Scientist: The target is a SAM-dependent methyltransferase: MRRVSADVPGSRFAAGGADPYTRMLEGGRDGVLQLRRLTNGEIAEEWNFVALGGSADRDDLAALGAAEGPVLDVGCGPGRMVRAAAERSSAAMGIDVSPAAVRRARAEGTPALERSIFDRLPLEGRWRTVLLMDGNIGIGGDPRALLLRCHDLLAPEGRIVVETDADRDLDERSLFTVVDAAGRESDAFPWARAGWRTVVRAARDAGFSGAAHVRSGSRHFVTAAVPRRRPTRTAAPATATAAIQSPASTRG

The starting nanobody is: EVQLVESGGGLVQPGGSLRLSCTTSTSIFFESTMGWYRQAPGKQRELVASIDLIGFTKYADSMKGRFTISRDNARNTVFLEMNNLTTEDTAVYYCNAKRFTSSPKDEPYWGQGTQVTVSS

Predicted structure:
Amino acid sequence: MRRVSADVPGSRFAAGGADPYTRMLEGGRDGVLQLRRLTNGEIAEEWNFVALGGSADRDDLAALGAAEGPVLDVGCGPGRMVRAAAERSSAAMGIDVSPAAVRRARAEGTPALERSIFDRLPLEGRWRTVLLMDGNIGIGGDPRALLLRCHDLLAPEGRIVVETDADRDLDERSLFTVVDAAGRESDAFPWARAGWRTVVRAARDAGFSGAAHVRSGSRHFVTAAVPRRRPTRTAAPATATAAIQSPASTRG
Amino acid sequence: EVQLVESGGGLVQPGGSLRLSCTTSTSIFFESTMGWYRQAPGKQRELVASIDLIGFTKYADSMKGRFTISRDNARNTVFLEMNNLTTEDTAVYYCNAKRFTSSPKDEPYWGQGTQVTVSS
């Protein structure tokens, strides 16, 4: 059974505390991480992480499709989607806030930067595809703010591909921790969980057009595009809002 | 300490080919625009080619079509393939790295240089 799962103002996905995500990555062993809701202690999600990165599977490749480069994989983890895009002759790079994830990706030859999506990035306004796989729509705890930032990163007609929860109406924002099988637990961080109807609405609100739900096997995705802009438009979208919201998050 | 290690220079006949290599640390390689510059005797150092973090390339106009820059991310190595060499290509060739986070005032990293000599 495949679990989807896997960054804030000052707080990051799975960061701090006993630091279970870093320990798993540095140990080089696959493992299970659980997303625990802080308010009631319940497990909201389980993730099967591949510490060495693994390979993109059929559903990953379907979601990637004929994506135009350059491709940015947000919360790239050890880099499977970056490698998949590169194998299809797309220029690609990942970002992740976990130093351990970035080191793991680079050890496999995968281009990755240790950076939040809310910090300055290379190629702002020129990306052709932005990926939010493995529940990374949850980064920052506010899907609308995250998608506004993605819109700023993309060229006109550039696309997002967002993996969503199977519960199409899920719309949760909360504080969570990550716990491993040994009971090691991170500090709390804001995160969001969203189904495809929620993501379609958030994408439209962020200025994307053509938002569409796509299913592959048991996995669900939303694709959408930045509208074509006329040449007289010069103002950048409001990046100051994104700079107020510091990051979280990673995936396997 | 950052080191850019060049190899592949040497003596070649006009019309010949050479491949230069430059290897560096993982952090420099994945965080930098990598490039090749050259300096002939009595001339200023000039850009030959560069390749950015994502793989986009630039070439000086006079080298376009004859020279190809590429990167091998698995080996932290950037290459310069030089074809149809002429005596005017004789120079010391330098590997260069400029990190994405560097300010315009920061000095880029330079290799020691490798000599390319094109003569009969």

Colleague: All structures and binding outcomes here are computed, not measured.

Scientist: Numbering sequentially along each chain, is the nanobody's I54V variant a stronger or weaker binder than the starting design?

Colleague: Stronger, by prediction, so it becomes the incumbent. In CDR2, valine packs against the same hydrophobic target patch as isoleucine: Ala91, Met93, Leu123 and Trp127. Nearby, binder Phe56 trades target Leu123 for Ala91, and Leu53 leaves Met93, while Glu31 reaches target Leu113. The shorter side chain may let the loops settle more comfortably.

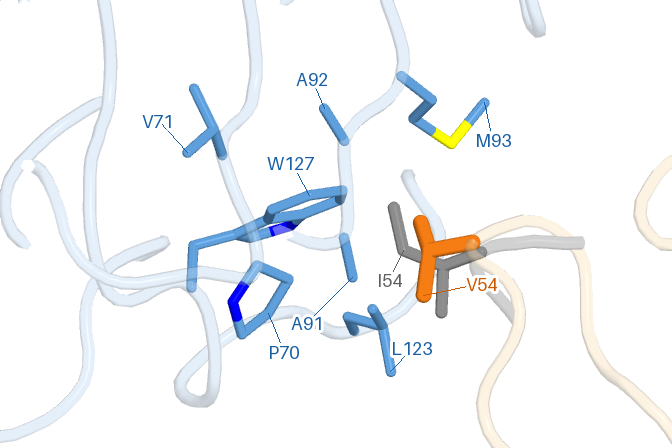
I54V beside target Ala91, Met93, Leu123 and Trp127, with the old side chain gray, the new one orange and target residues blue. Dashes in these pictures mark polar contacts in a single prediction; the text follows the consensus of the predictions, so the two can differ.

Scientist: What would you expect from F100L?

Colleague: Much weaker predicted binding. Phe100, in CDR3, lies against target Arg115, Arg120, Leu121 and Pro122, with a backbone hydrogen bond to Arg120. With leucine, the nanobody cannot be placed reliably. A flat ring probably suits these arginines and the proline better than a branched chain.

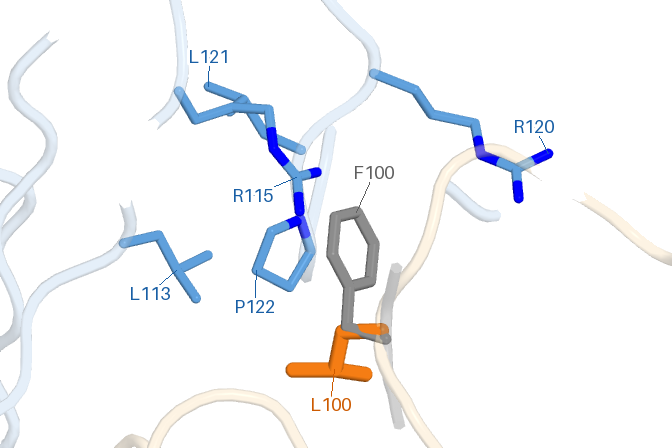
F100L with target Arg115, Arg120, Leu121 and Pro122.

Scientist: Does V54A enhance binding?

Colleague: No, it sharply reduces predicted binding. Alanine only grazes target Ala91, Ala92 and Leu123, losing valine's packing against Met93 and Trp127. A lone methyl group seems too small to fill the patch.

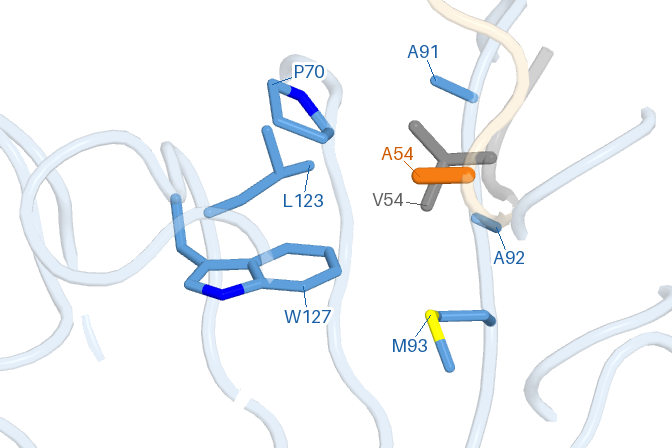
V54A with target Ala91, Ala92, Met93, Leu123 and Trp127.

Scientist: Can you tell me whether F30Q improves or worsens binding?

Colleague: It worsens predicted binding greatly. Phe30, in CDR1, rests on the target's helical Arg106 and on Gly109 and Pro111 in the following loop. The glutamine variant has no dependable pose, perhaps because a flexible polar chain cannot replace that broad ring face.

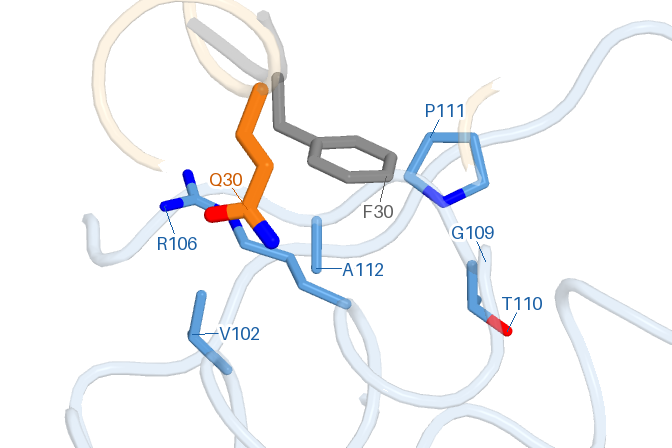
F30Q laid onto the earlier design's pose, near target Arg106, Gly109 and Pro111.

Scientist: Is F56D+F100Y stronger or weaker than the incumbent?

Colleague: Weaker, in the prediction. Phe56, in CDR2, packs on target Pro70 and Ala91, whereas aspartate just brushes Ala91. Tyr100 keeps only Pro122 from the old ring's contacts, though binder Leu53 regains target Met93. Both sites lose packing, so neither mutation can be singled out.

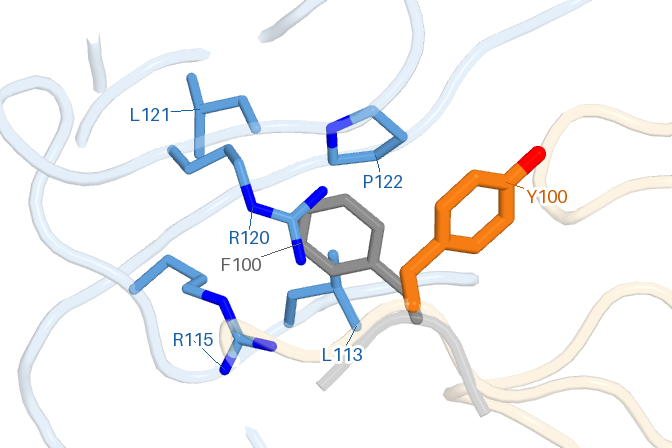
F100Y, one mutation of the pair, with target Arg115, Arg120, Leu121 and Pro122.

Scientist: What would you expect if we applied F30L?

Colleague: Expect far weaker binding. No trustworthy pose emerges to replace the one with Phe30 against target Arg106, Gly109 and Pro111. Since leucine and glutamine both fare poorly, the ring's shape probably matters beyond its hydrophobicity.

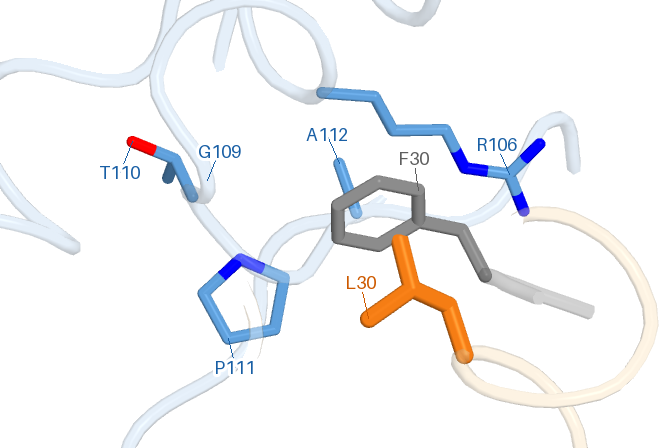
F30L with target Arg106, Gly109 and Pro111.

Scientist: Does V54M+F100Q enhance binding?

Colleague: No, predicted binding falls steeply, and the pose is uncertain. Methionine puts a long, flexible chain where valine meets target Met93 and Trp127, and glutamine removes the ring beside Arg115 and Pro122. Either could be responsible.

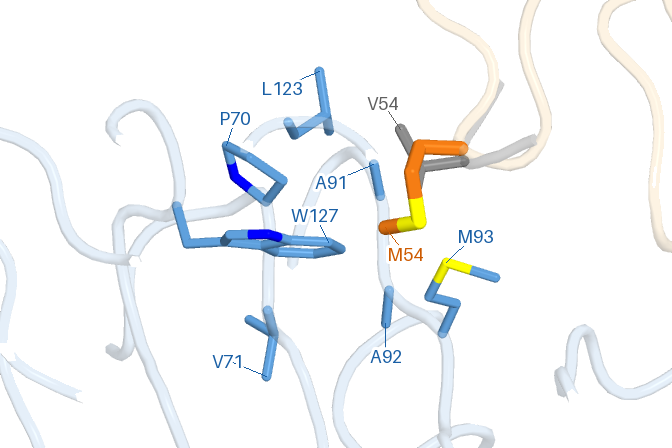
V54M, one mutation of the pair, with target Ala91, Met93, Leu123 and Trp127.

Scientist: Does F30I+F56D improve or worsen things?

Colleague: It worsens modelled binding severely, leaving no reliable placement. The binder gives up one ring at target Arg106 and Pro111 and another at Pro70 and Ala91. That fits the other losses at position 30, but this step cannot separate the mutations.

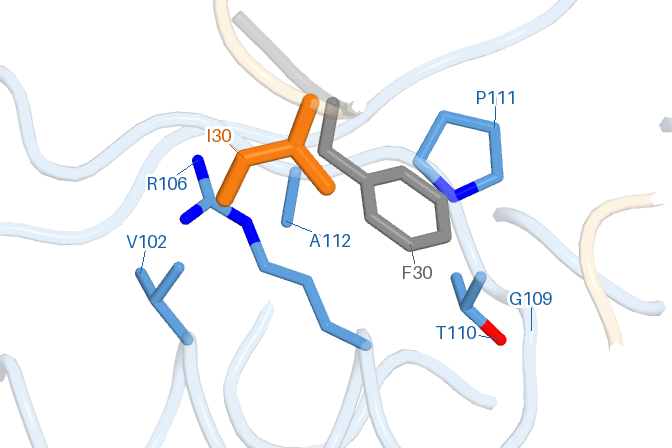
F30I, one mutation of the pair, laid onto the earlier design's pose near target Arg106, Gly109 and Pro111.

Scientist: Is V54F stronger or weaker than the incumbent?

Colleague: Much weaker, as predicted. Phenylalanine still packs on target Ala91, Met93, Leu123 and Trp127. Binder Phe56 loses target Pro70 and Leu53 gains Met93, but these contacts hardly explain so large a drop. The ring may be too bulky to let its neighbors sit well.

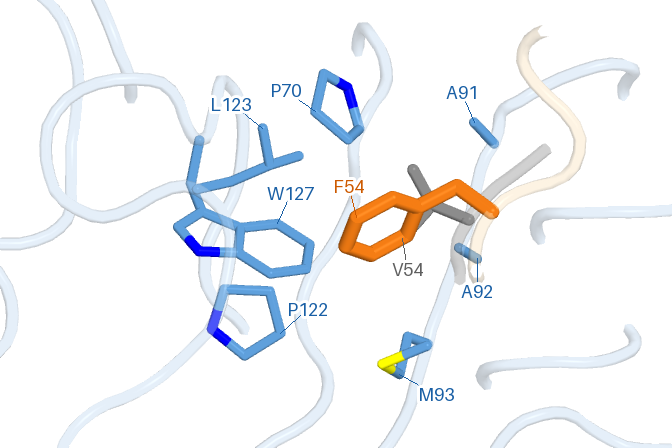
V54F with target Pro70, Ala91, Met93, Leu123 and Trp127.

Scientist: What would you expect from F56I+S102D?

Colleague: Expect much stronger binding, so both mutations join I54V in the incumbent. Ser102, in CDR3, only skims target Arg120, whereas Asp102 forms a salt bridge with Arg115. Ile56 touches target Pro70 and Ala91 more lightly than phenylalanine, and binder Leu53 shifts from target Pro122 to Leu113. The charge pairing is a plausible cause, but neither mutation is tried alone.

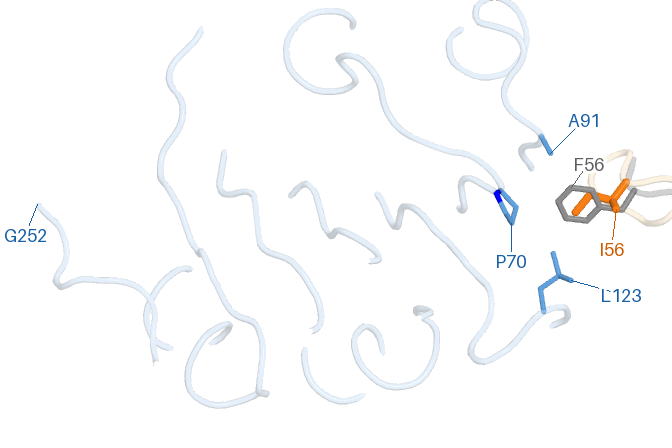
F56I, one mutation of the pair, with target Pro70, Ala91 and Leu123.

Scientist: Does F100E enhance binding?

Colleague: No, it greatly reduces predicted binding. Glutamate makes a backbone hydrogen bond to target Arg115 but retains only Pro122 from the ring's packing, and binder Asp102 loses its salt bridge. Even beside arginines, a negative charge apparently cannot stand in for the ring.

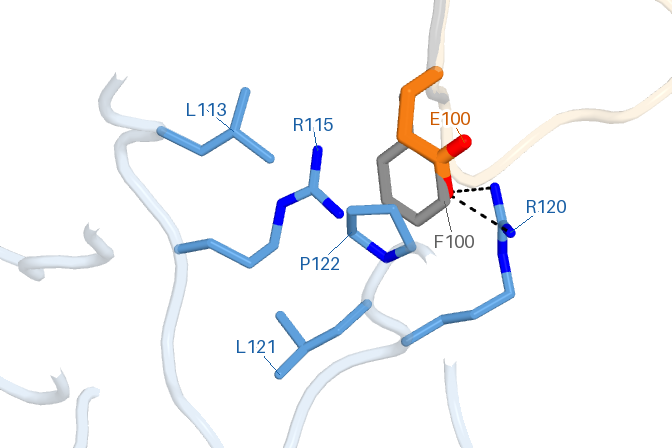
F100E with target Arg115, Arg120, Leu121 and Pro122.

Scientist: Can you tell me whether I56P improves or worsens binding?

Colleague: It worsens it, according to the prediction. Isoleucine's light touch on target Pro70 and Ala91 gives way to a marginal contact with Arg126. So little contact is lost that the cause is unclear, though proline's backbone constraint may reshape CDR2.

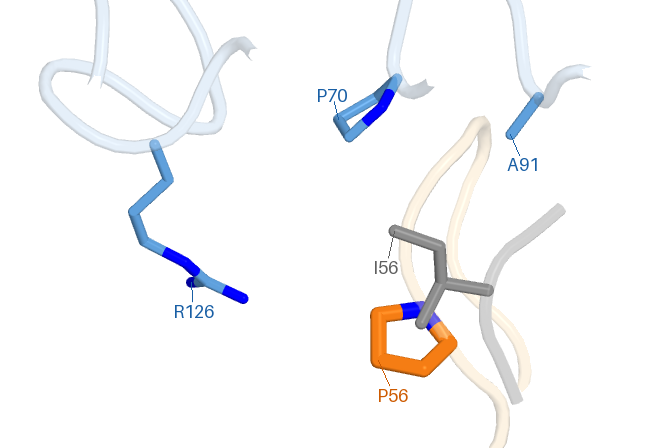
I56P with target Pro70, Ala91 and Arg126.

Scientist: Is F100Y by itself stronger or weaker than the incumbent?

Colleague: Predicted to be weaker. Tyrosine keeps the packing on target Arg115, Arg120, Leu121 and Pro122, and adds hydrogen bonds to Arg120 and to the backbone of Arg120 and Leu121. The contacts don't account for the decline. Possibly those bonds fail to repay the cost of taking the hydroxyl out of water.

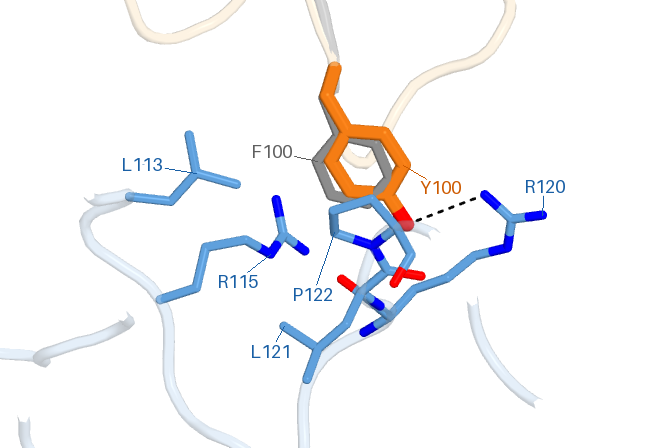
F100Y with target Arg115, Arg120, Leu121 and Pro122, the old binder laid onto the new pose.

Scientist: What would you expect from F100L now that Asp102 is present?

Colleague: Expect far weaker binding again. Leucine has a backbone hydrogen bond to target Arg115, but of phenylalanine's packing partners it keeps only Pro122. Tyrosine costs less than leucine or glutamate, suggesting that the aromatic ring is what counts.

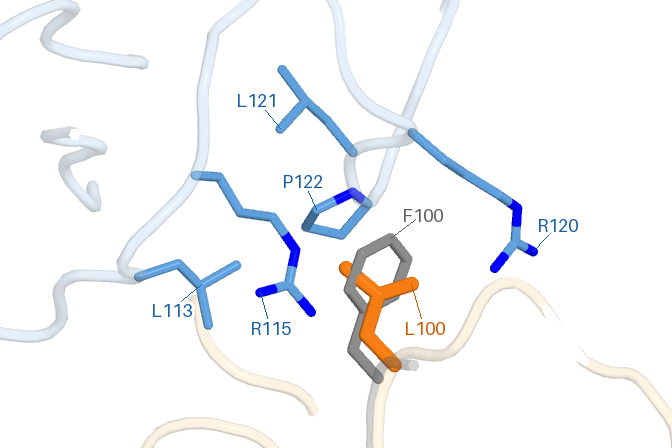
F100L with target Arg115, Arg120, Leu121 and Pro122.

Scientist: Does D102W enhance binding?

Colleague: No, it lowers predicted binding. The salt bridge to target Arg115 disappears, and tryptophan scarcely reaches Arg120. Binder Phe100 trades target Arg120 for Leu113, and Leu53 regains Pro122. Charge seems more useful than bulk here.

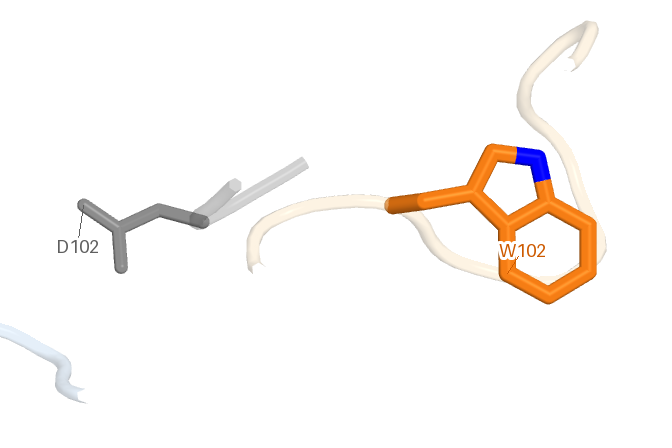
D102W, with the old binder laid onto the new pose and no target residue close enough to be drawn.

Scientist: Which design comes out best?

Colleague: The one carrying I54V+F56I+S102D, with a confidently modelled interface and much stronger predicted binding than the start. Its sequence is: EVQLVESGGGLVQPGGSLRLSCTTSTSIFFESTMGWYRQAPGKQRELVASIDLVGITKYADSMKGRFTISRDNARNTVFLEMNNLTTEDTAVYYCNAKRFTDSPKDEPYWGQGTQVTVSS

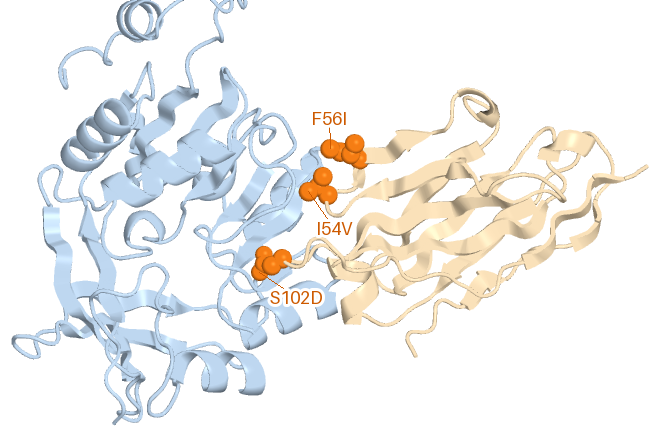
The whole final complex, target pale blue and binder pale orange, with side chains that differ from the start as orange spheres.

Scientist: So what does this target want from a binder?

Colleague: The predictions favor phenylalanine at binder position 30, against target Arg106 and Pro111, and at 100, against Arg115 and the Arg120 to Pro122 loop. Between them, they favor a compact, branched hydrophobic residue at 54, with valine best among those tried, on the patch around Met93 and Trp127. Aspartate at 102, paired with target Arg115, does well together with isoleucine at 56. The binder's Glu31 salt bridge to Arg106, Leu53 packing on Met93 and Leu113, and framework Asn73 hydrogen bond to Gly109 add support in the model, though those positions are never varied.

The predictions argue against replacing either phenylalanine, even with tyrosine at 100, and against alanine or phenylalanine at 54, proline at 56 and tryptophan at 102.